# Redesigning a three-helix face against an A/B barrel protein

The target is a stress-response A/B barrel domain-containing protein from Actinomycetes.

Target sequence: MSDDEGTSMSGVTHVVLVQWQDGVDRSAEADALSQEHLPRIEGVRSVVSGPSVSTEGLEAEFDWMLVVRFRDRAALAGYLPHPEHRPVADFIGAGNERVVVFDVDEHVDDDVDEDVDEDSRAGTGTPGS

Starting binder: GEEEEAAELAALGLTEEQAEEQIEVFKIIIRAIRRRVRFLKKQGGDPDELQLLKAIMKAIRRFFRRRNPRMAEFEENFSDEAIDRFFQ

Here is the predicted structure of the unmutated complex.
Amino acid sequence: MSDDEGTSMSGVTHVVLVQWQDGVDRSAEADALSQEHLPRIEGVRSVVSGPSVSTEGLEAEFDWMLVVRFRDRAALAGYLPHPEHRPVADFIGAGNERVVVFDVDEHVDDDVDEDVDEDSRAGTGTPGS
Amino acid sequence: GEEEEAAELAALGLTEEQAEEQIEVFKIIIRAIRRRVRFLKKQGGDPDELQLLKAIMKAIRRFFRRRNPRMAEFEENFSDEAIDRFFQ
């Protein structure tokens, strides 16, 4: 009971933010590909995507966001190399200026735990979707 | 009332359940970012990562606010100014 490894029901939220190259808005195609392909992948619970226009102008600007919820960490690991993920990943890879990706464990105690925070590191060097 | 809110949700293609799910997702993401910020501050804080997390938090707020009228309930506690204060 106190062993958290005994519960394999911890969901994961995968967040992708994209800035498109050359100011060319690719969000409609990214939405279409995401909504067509990603729900087919085993362990995907939901797919929400759309434009994410920043009003700040001078900081990291993002044009589009994708939020995918997974049953567990194993589902996320299977999603990344999955053939249905490929058209989405290829489209984003071809059109992005910048991509930020991070993952969040949904089943987390309110207490701050350094182990939980270690895999939440956000950065511009880890593209994905 | 409830009828006006249901009409707003339907115009956006949302059911009541979908709107509540999005709020739950929003809260999960924001809680995780706040936890990361607190962790980074304890480690001496990388200013570039903190600035990026701040931008991400604002982007997430705008993303969900645009798509879910129930996000208006969180405007006071999640304005750009409130986010800025959290990162100070």

Every structure and every verdict on binding below comes from computer prediction, not from an experiment.

## Isoleucine 29 to leucine, arginine 67 to tyrosine

The first variant changed isoleucine 29 to leucine on helix 2 of the binder and arginine 67 to tyrosine on helix 3. It was a poorer predicted binder than its parent, the starting design, which was kept. In the parent, Ile29 lay against the target's Thr13, Val15 and Phe102, while Arg67 sat on Gly50 and hydrogen-bonded to the backbone of Pro51. The variant's pose was too uncertain to read new contacts. Tyrosine lacks arginine's positive charge and reach, which may have mattered, but the two substitutions cannot be separated.

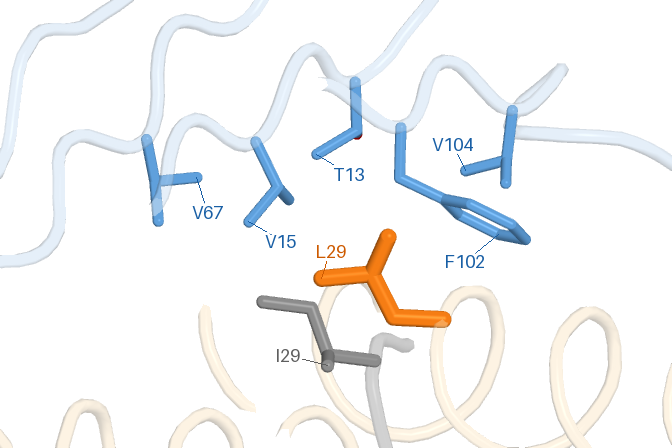
Isoleucine 29 to leucine, near the target's Thr13, Val15 and Phe102; the old side chain is gray, the new one orange and the target's residues blue. Here and below, any dashes link polar atoms that lie close in one sampled model; the text follows the consensus of the predictions, so the two can differ.

## Arginine 36 to serine

Next, arginine 36 on helix 2 became serine. The substitution was predicted to be neutral, and the starting design stayed the parent. Neither side chain held a steady contact with the target, which fits the result. Elsewhere, binder Ile56 gained contact with the target's Val100, and binder Lys58 lost its salt bridge with the target's Glu56.

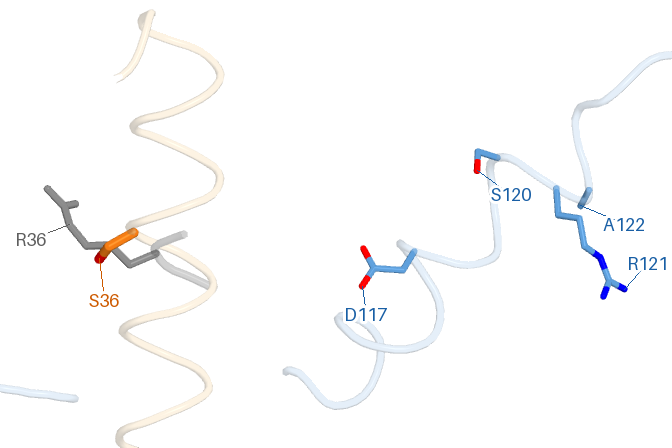
Arginine 36 to serine, with the target's Asp117, Ser120, Arg121 and Ala122.

## Arginine 36 to methionine

The same position was then changed from arginine to methionine. Again the modelled interaction was essentially unchanged, and the parent was kept. Methionine only grazed the target's Phe102, and the Lys58 salt bridge with Glu56 was again missing. With a small polar residue and a longer greasy one both tolerated, position 36 probably lies at the edge of the interface.

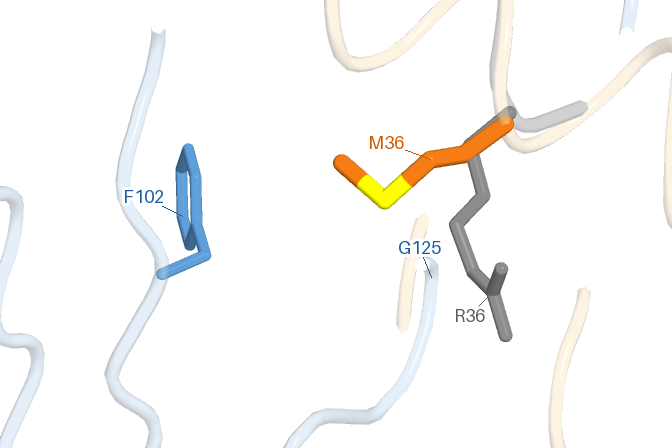
Arginine 36 to methionine, with the target's Phe102 and Gly125; the old binder is laid onto the new pose.

## Isoleucine 60 to threonine

This variant replaced isoleucine 60, on helix 3, with threonine. It was a far better predicted binder and became the new parent. Both side chains rested on the target's Met65, so the local contact survived the change. The Lys58 salt bridge with the target's Glu56 disappeared, as did an unfavorable closeness between binder Asp80 and that same glutamate. Threonine is smaller and more polar, and may simply suit this spot better, but the contacts do not account for so large a gain.

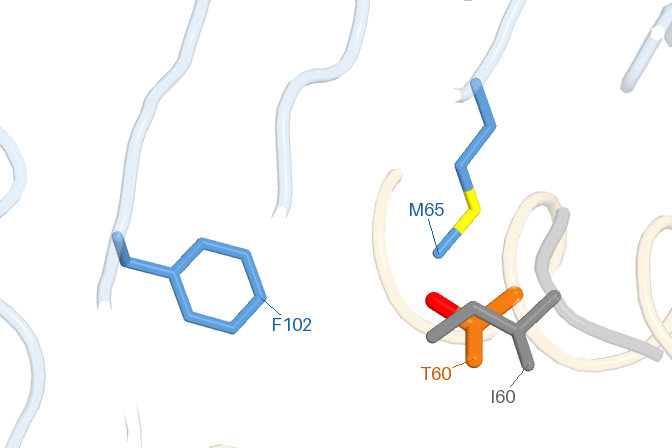
Isoleucine 60 to threonine, beside the target's Met65 and Phe102.

## Glutamate 21 to leucine, isoleucine 28 to phenylalanine, isoleucine 56 to phenylalanine, arginine 67 to phenylalanine

Four substitutions came together here: glutamate 21 to leucine and isoleucine 28 to phenylalanine on helix 2, with isoleucine 56 and arginine 67 both to phenylalanine on helix 3. The modelled interaction became far weaker, and the parent was retained. Glu21 had formed a salt bridge with the target's Arg69, Ile28 had met Val104 and Glu106, and Ile56 had nestled among Leu17, Phe62, Val100 and Phe102. Arg67 had touched Gly50 and bonded to the backbone of Pro51. No trustworthy pose replaced these contacts. Losing charge at 21 and 67 may have hurt, though blame cannot be assigned.

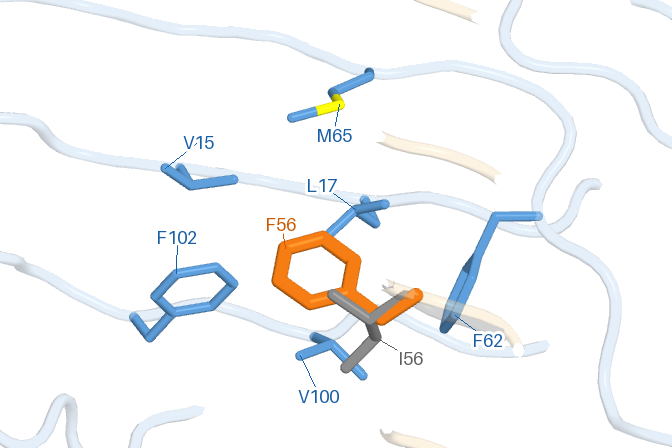
Isoleucine 56 to phenylalanine, near the target's Leu17, Phe62, Val100 and Phe102, with the variant laid onto the earlier design's pose.

## Arginine 62 to asparagine, phenylalanine 63 to serine

On helix 3, arginine 62 became asparagine and its neighbor phenylalanine 63 became serine. The pair was predicted to be strongly deleterious, so the parent stood. Arg62 had packed on and hydrogen-bonded to the target's Ser54. Phe63 had covered Val48, Ser49, Gly50, Met65 and Val67. The variant's own contacts could not be read reliably. Serine offers far less greasy surface than phenylalanine, a plausible part of the loss.

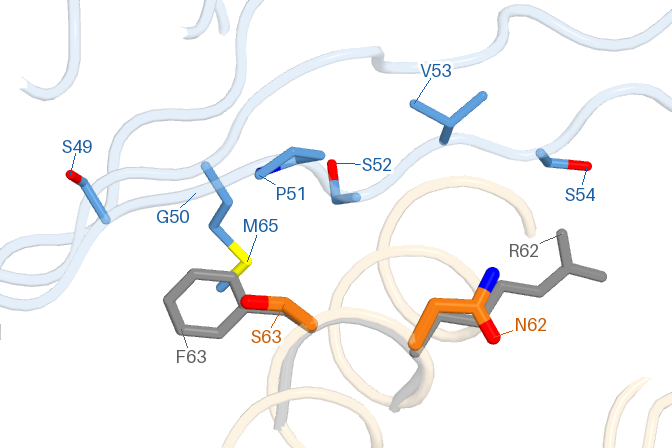
Phenylalanine 63 to serine and arginine 62 to asparagine, around the target's Ser49, Gly50, Ser54 and Met65, with the variant laid onto the earlier design's pose.

## Glutamine 22 to tryptophan, isoleucine 28 to phenylalanine, arginine 31 to methionine, leucine 52 to phenylalanine

This variant combined glutamine 22 to tryptophan, isoleucine 28 to phenylalanine and arginine 31 to methionine on helix 2 with leucine 52 to phenylalanine on helix 3. It was expected to hurt binding badly and was dropped. In the parent, Gln22 made only glancing contact with the target's Val48, and Ile28 met Val104 and Glu106. Arg31 packed on Val108 and paired with Asp110, while Leu52 lay on Phe62 and Val100. The new pose was unreliable. Methionine cannot replace arginine's salt bridge, but three other changes were also in play.

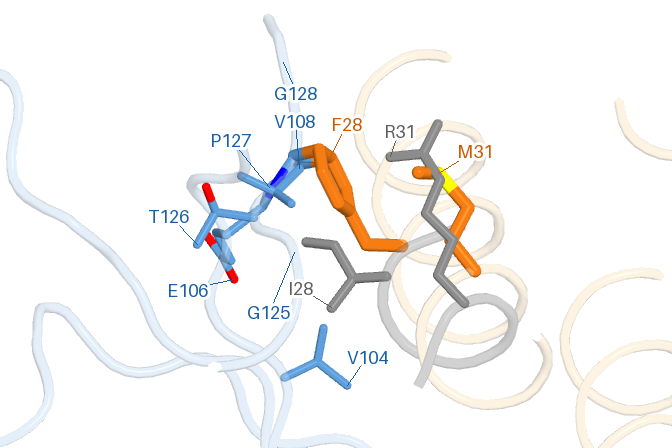
Isoleucine 28 to phenylalanine and arginine 31 to methionine, near the target's Val104, Glu106 and Val108.

## Glutamine 51 to glutamate

Glutamine 51 on helix 3 was changed to glutamate. The effect was predicted to be neutral, and the parent remained. Neither residue held a steady contact in these models, although the pose shifted. Binder Ile30 gained the target's Val116 and binder Arg66 gained Pro51, while the Arg31 salt bridge with Asp110 was lost. These gains and losses may have offset one another.

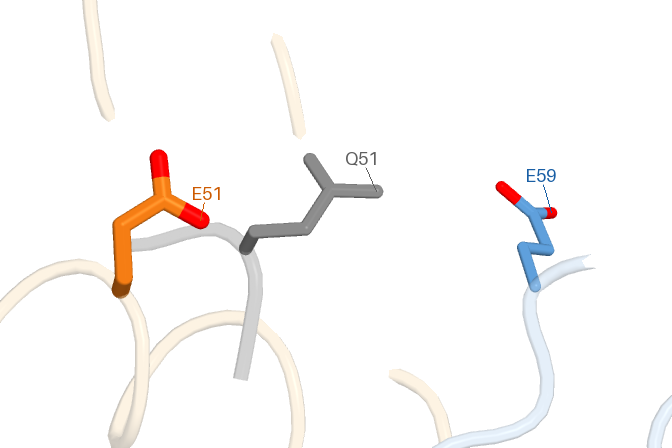
Glutamine 51 to glutamate, with the target's Glu59.

## Arginine 35 to proline, leucine 52 to phenylalanine, alanine 59 to methionine, phenylalanine 63 to arginine

Here arginine 35 on helix 2 became proline, and on helix 3 leucine 52 became phenylalanine, alanine 59 methionine and phenylalanine 63 arginine. The result was a much poorer predicted binder, leaving the parent in place. Arg35 had no steady target contact, but Leu52 had touched Phe62 and Val100, Ala59 had touched Phe62, and Phe63 had filled the patch from Val48 to Gly50 beside Met65 and Val67. No dependable pose emerged. A charged arginine suits that largely greasy patch poorly, and proline tends to disrupt helices; either could have contributed.

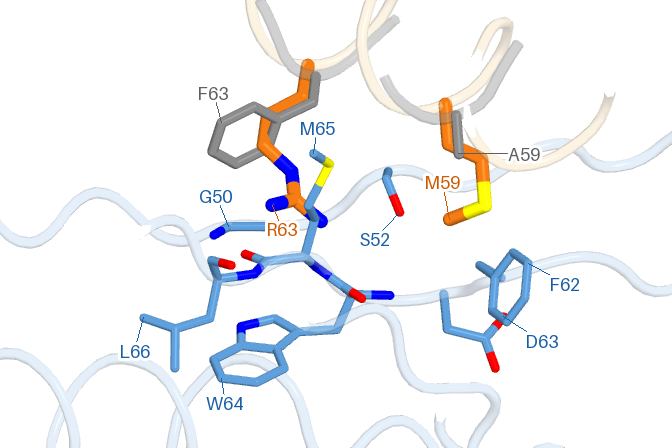
Phenylalanine 63 to arginine and alanine 59 to methionine, near the target's Gly50, Phe62 and Met65, with the variant laid onto the earlier design's pose.

## Phenylalanine 39 to tryptophan

Phenylalanine 39, on helix 2, was exchanged for tryptophan. Predicted binding was about the same, and the parent was kept. Phenylalanine had only brushed the target's Glu118, and tryptophan had no steady contact at all. The Arg31 salt bridge with Asp110 was also absent, apparently without much cost.

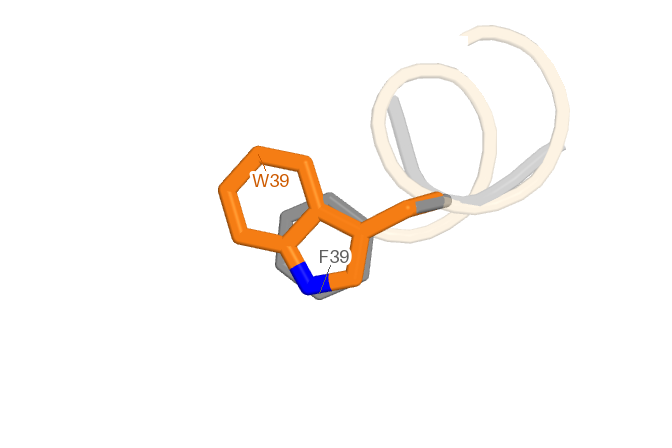
Phenylalanine 39 to tryptophan, with the old binder laid onto the new pose and no target residue close enough to be drawn.

## Phenylalanine 63 to glutamate

This time phenylalanine 63 on helix 3 changed alone, to glutamate. The substitution was predicted to be severely deleterious, and the parent held. Phenylalanine had packed on the target's Val48, Ser49, Gly50, Met65 and Val67; with glutamate, the model found no reliable pose. Placing a negative charge against valines and a methionine is a likely reason.

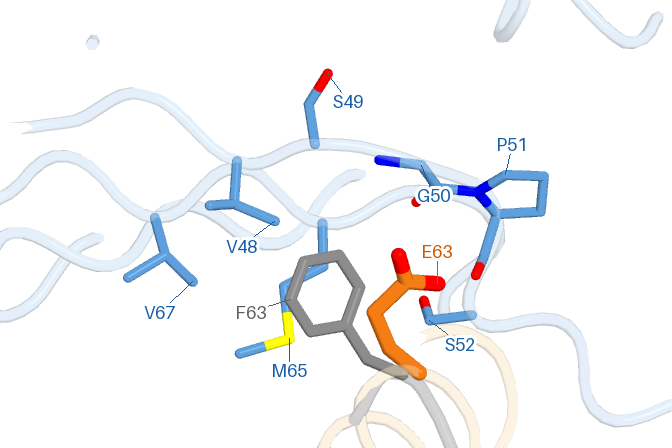
Phenylalanine 63 to glutamate, around the target's Val48, Ser49, Gly50, Met65 and Val67.

## Valine 25 to serine

Valine 25 on helix 2 was changed to serine. The variant was a better predicted binder and became the new parent. Valine had rested against the target's Arg69; serine hydrogen-bonded to it instead. The pose shifted, and the backbone of binder Glu21 also gained a hydrogen bond to Arg69, while Asp80 again came near the like-charged Glu56. A small polar side chain probably suits the charged arginine better than a greasy one.

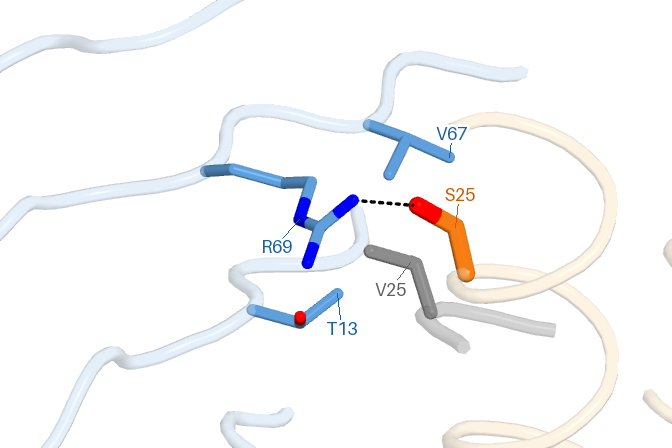
Valine 25 to serine, facing the target's Arg69, with Thr13 and Val67 nearby.

## Arginine 67 to asparagine

Arginine 67, on helix 3, became asparagine. This was expected to hurt greatly, so the parent was not replaced. In the shifted pose arginine had packed on the target's Val48, whereas asparagine barely reached Ser49. The Glu21 backbone hydrogen bond to Arg69 was lost too. Asparagine is shorter and uncharged, which probably left this edge less well covered.

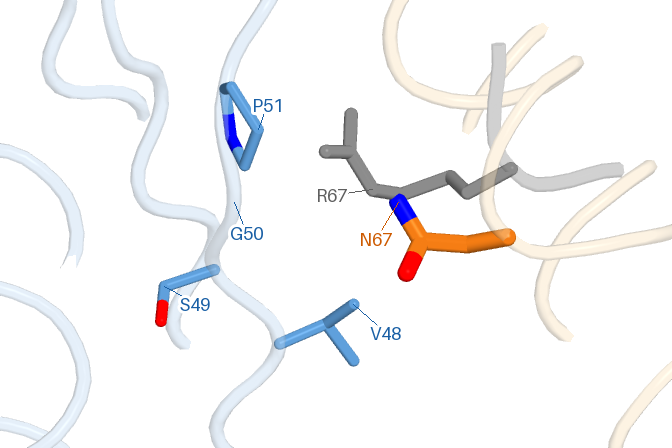
Arginine 67 to asparagine, near the target's Val48, Ser49, Gly50 and Pro51.

## Arginine 38 to lysine

Arginine 38 on helix 2 was replaced by lysine. The change was predicted to be neutral, and the parent carried on. Arginine had no steady target contact, and lysine made only a faint one with Asp115. Positive charge was preserved, so little difference is unsurprising.

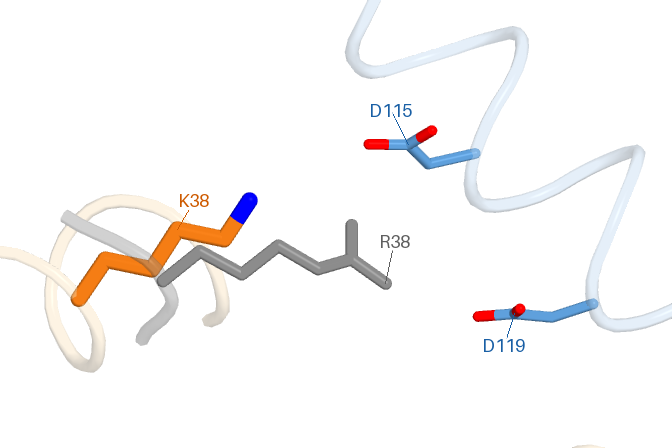
Arginine 38 to lysine, with the target's Asp115 and Asp119.

## Isoleucine 28 to leucine, alanine 32 to phenylalanine, aspartate 48 to glutamate, glutamine 51 to glutamate

This variant joined isoleucine 28 to leucine and alanine 32 to phenylalanine on helix 2 with aspartate 48 and glutamine 51, both to glutamate, on helix 3. Together they were predicted to be beneficial, and the variant became the parent. Leu28 kept contact with the target's Glu106 but not Val104. Phe32 held Val104, as alanine had, and added Phe102. Positions 48 and 51 made no steady contact before or after. Ile29 lost Thr13, and Asp80 moved away from Glu56. The larger aromatic surface at 32 may have helped, but the credit remains shared.

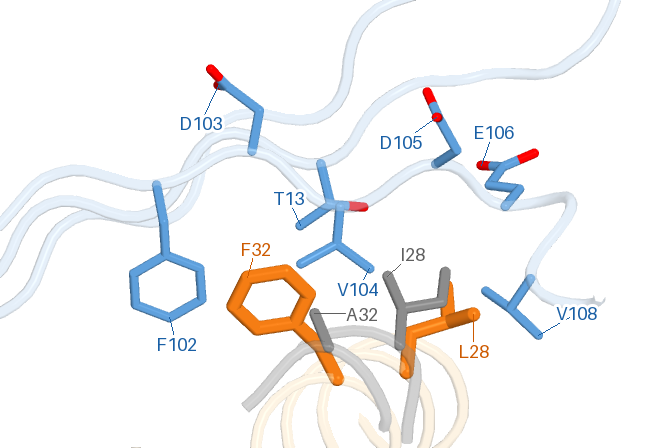
Isoleucine 28 to leucine and alanine 32 to phenylalanine, near the target's Phe102, Val104 and Glu106.

## Leucine 28 to methionine

Leucine 28, newly in place on helix 2, was changed to methionine. The modelled interaction got weaker, and the leucine parent was kept. Both side chains packed on the target's Glu106, so the local contact does not explain the drop. The Glu21 backbone hydrogen bond to Arg69 vanished, which may be related.

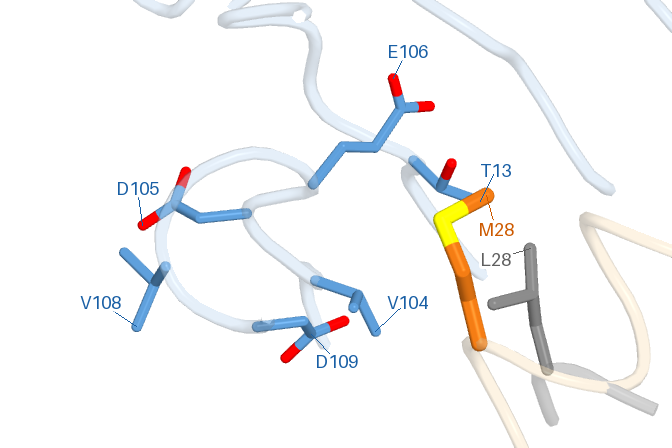
Leucine 28 to methionine, with the target's Val104 and Glu106.

## Leucine 52 to tryptophan, lysine 58 to tyrosine

Two helix 3 residues changed: leucine 52 to tryptophan and lysine 58 to tyrosine. The variant was a far poorer predicted binder and was set aside. Yet its contacts grew: tryptophan kept the target's Phe62 and Val100 and added Arg98, while tyrosine packed on Glu59, which lysine had merely grazed. The contacts therefore do not explain the loss, nor show which substitution caused it.

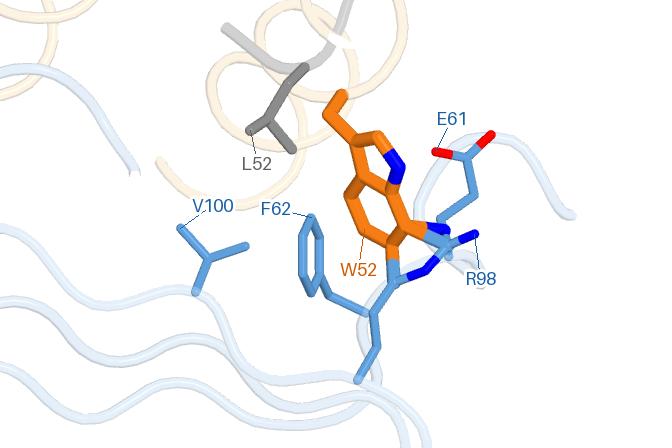
Leucine 52 to tryptophan, among the target's Phe62, Arg98 and Val100.

## Glutamate 16 to proline, arginine 61 to phenylalanine

Glutamate 16 on helix 2 became proline, and arginine 61 on helix 3 became phenylalanine. The pair was expected to help, and this variant replaced the parent. None of the four side chains held a steady target contact, and the Glu21 backbone hydrogen bond to Arg69 was lost. The gain is unexplained by the interface, and neither substitution can claim it alone.

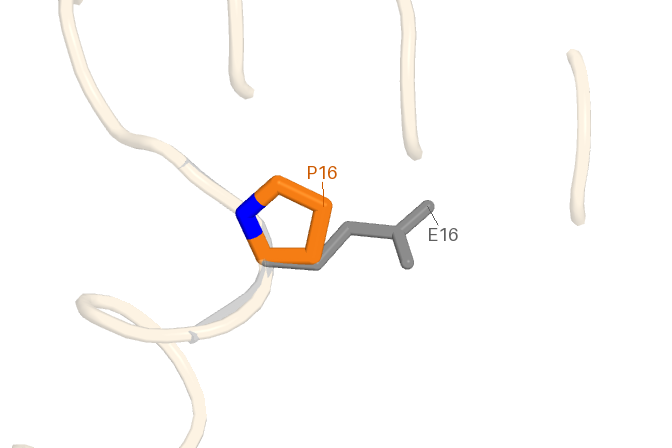
Glutamate 16 to proline, with the old binder laid onto the new pose and no target residue close enough to be drawn.

## The final design

That last variant was the best overall, and a far better predicted binder than the starting design.

Final binder: GEEEEAAELAALGLTPEQAEEQIESFKLIIRFIRRRVRFLKKQGGDPEELELLKAIMKATFRFFRRRNPRMAEFEENFSDEAIDRFFQ

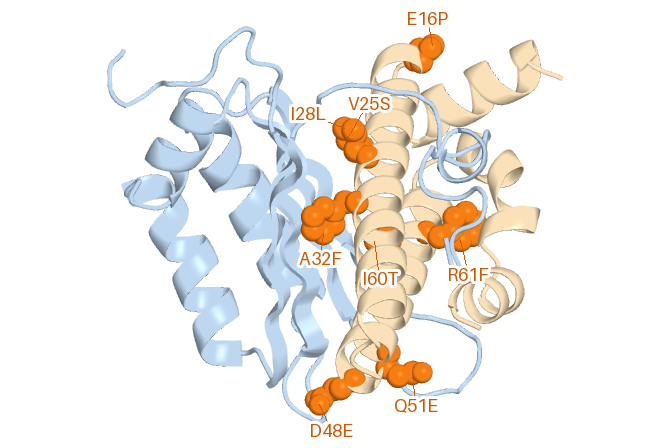
The whole final complex, with the target in pale blue, the binder in pale orange and the side chains that differ from the start as orange spheres.

## What this target wants from a binder

The predictions favor two binder helices that set greasy side chains against the target's strands and polar or charged ones at the edges. Phe63 is the clearest anchor: it covers Val48, Gly50, Met65 and Val67, and glutamate alone was strongly unfavorable there. Serine and arginine also appeared only in failing combinations. Nearby, Arg67 should stay long and positively charged; asparagine alone was costly, and tyrosine and phenylalanine fared badly in company.

Position 60 favors threonine over isoleucine against Met65, and position 25 favors serine over valine beside Arg69. Glu21 offers that arginine a matching negative charge, though its own replacement was tested only within a group. At 28, leucine is favored over methionine beside Glu106. Phenylalanine at 32, against Phe102 and Val104, came with a gain whose source is shared.

Leu52 and Ile56 line the greasy center near Phe62. Larger aromatic replacements there appeared only in losing combinations, so caution is sensible, not a firm rule. Extra contact is no guarantee either, as tryptophan 52 showed. Positions 36, 38 and 39 tolerated their single changes and seem poor places to seek large gains. Above all, the predictions advise against putting a negative charge at 63 or shortening the arginine at 67.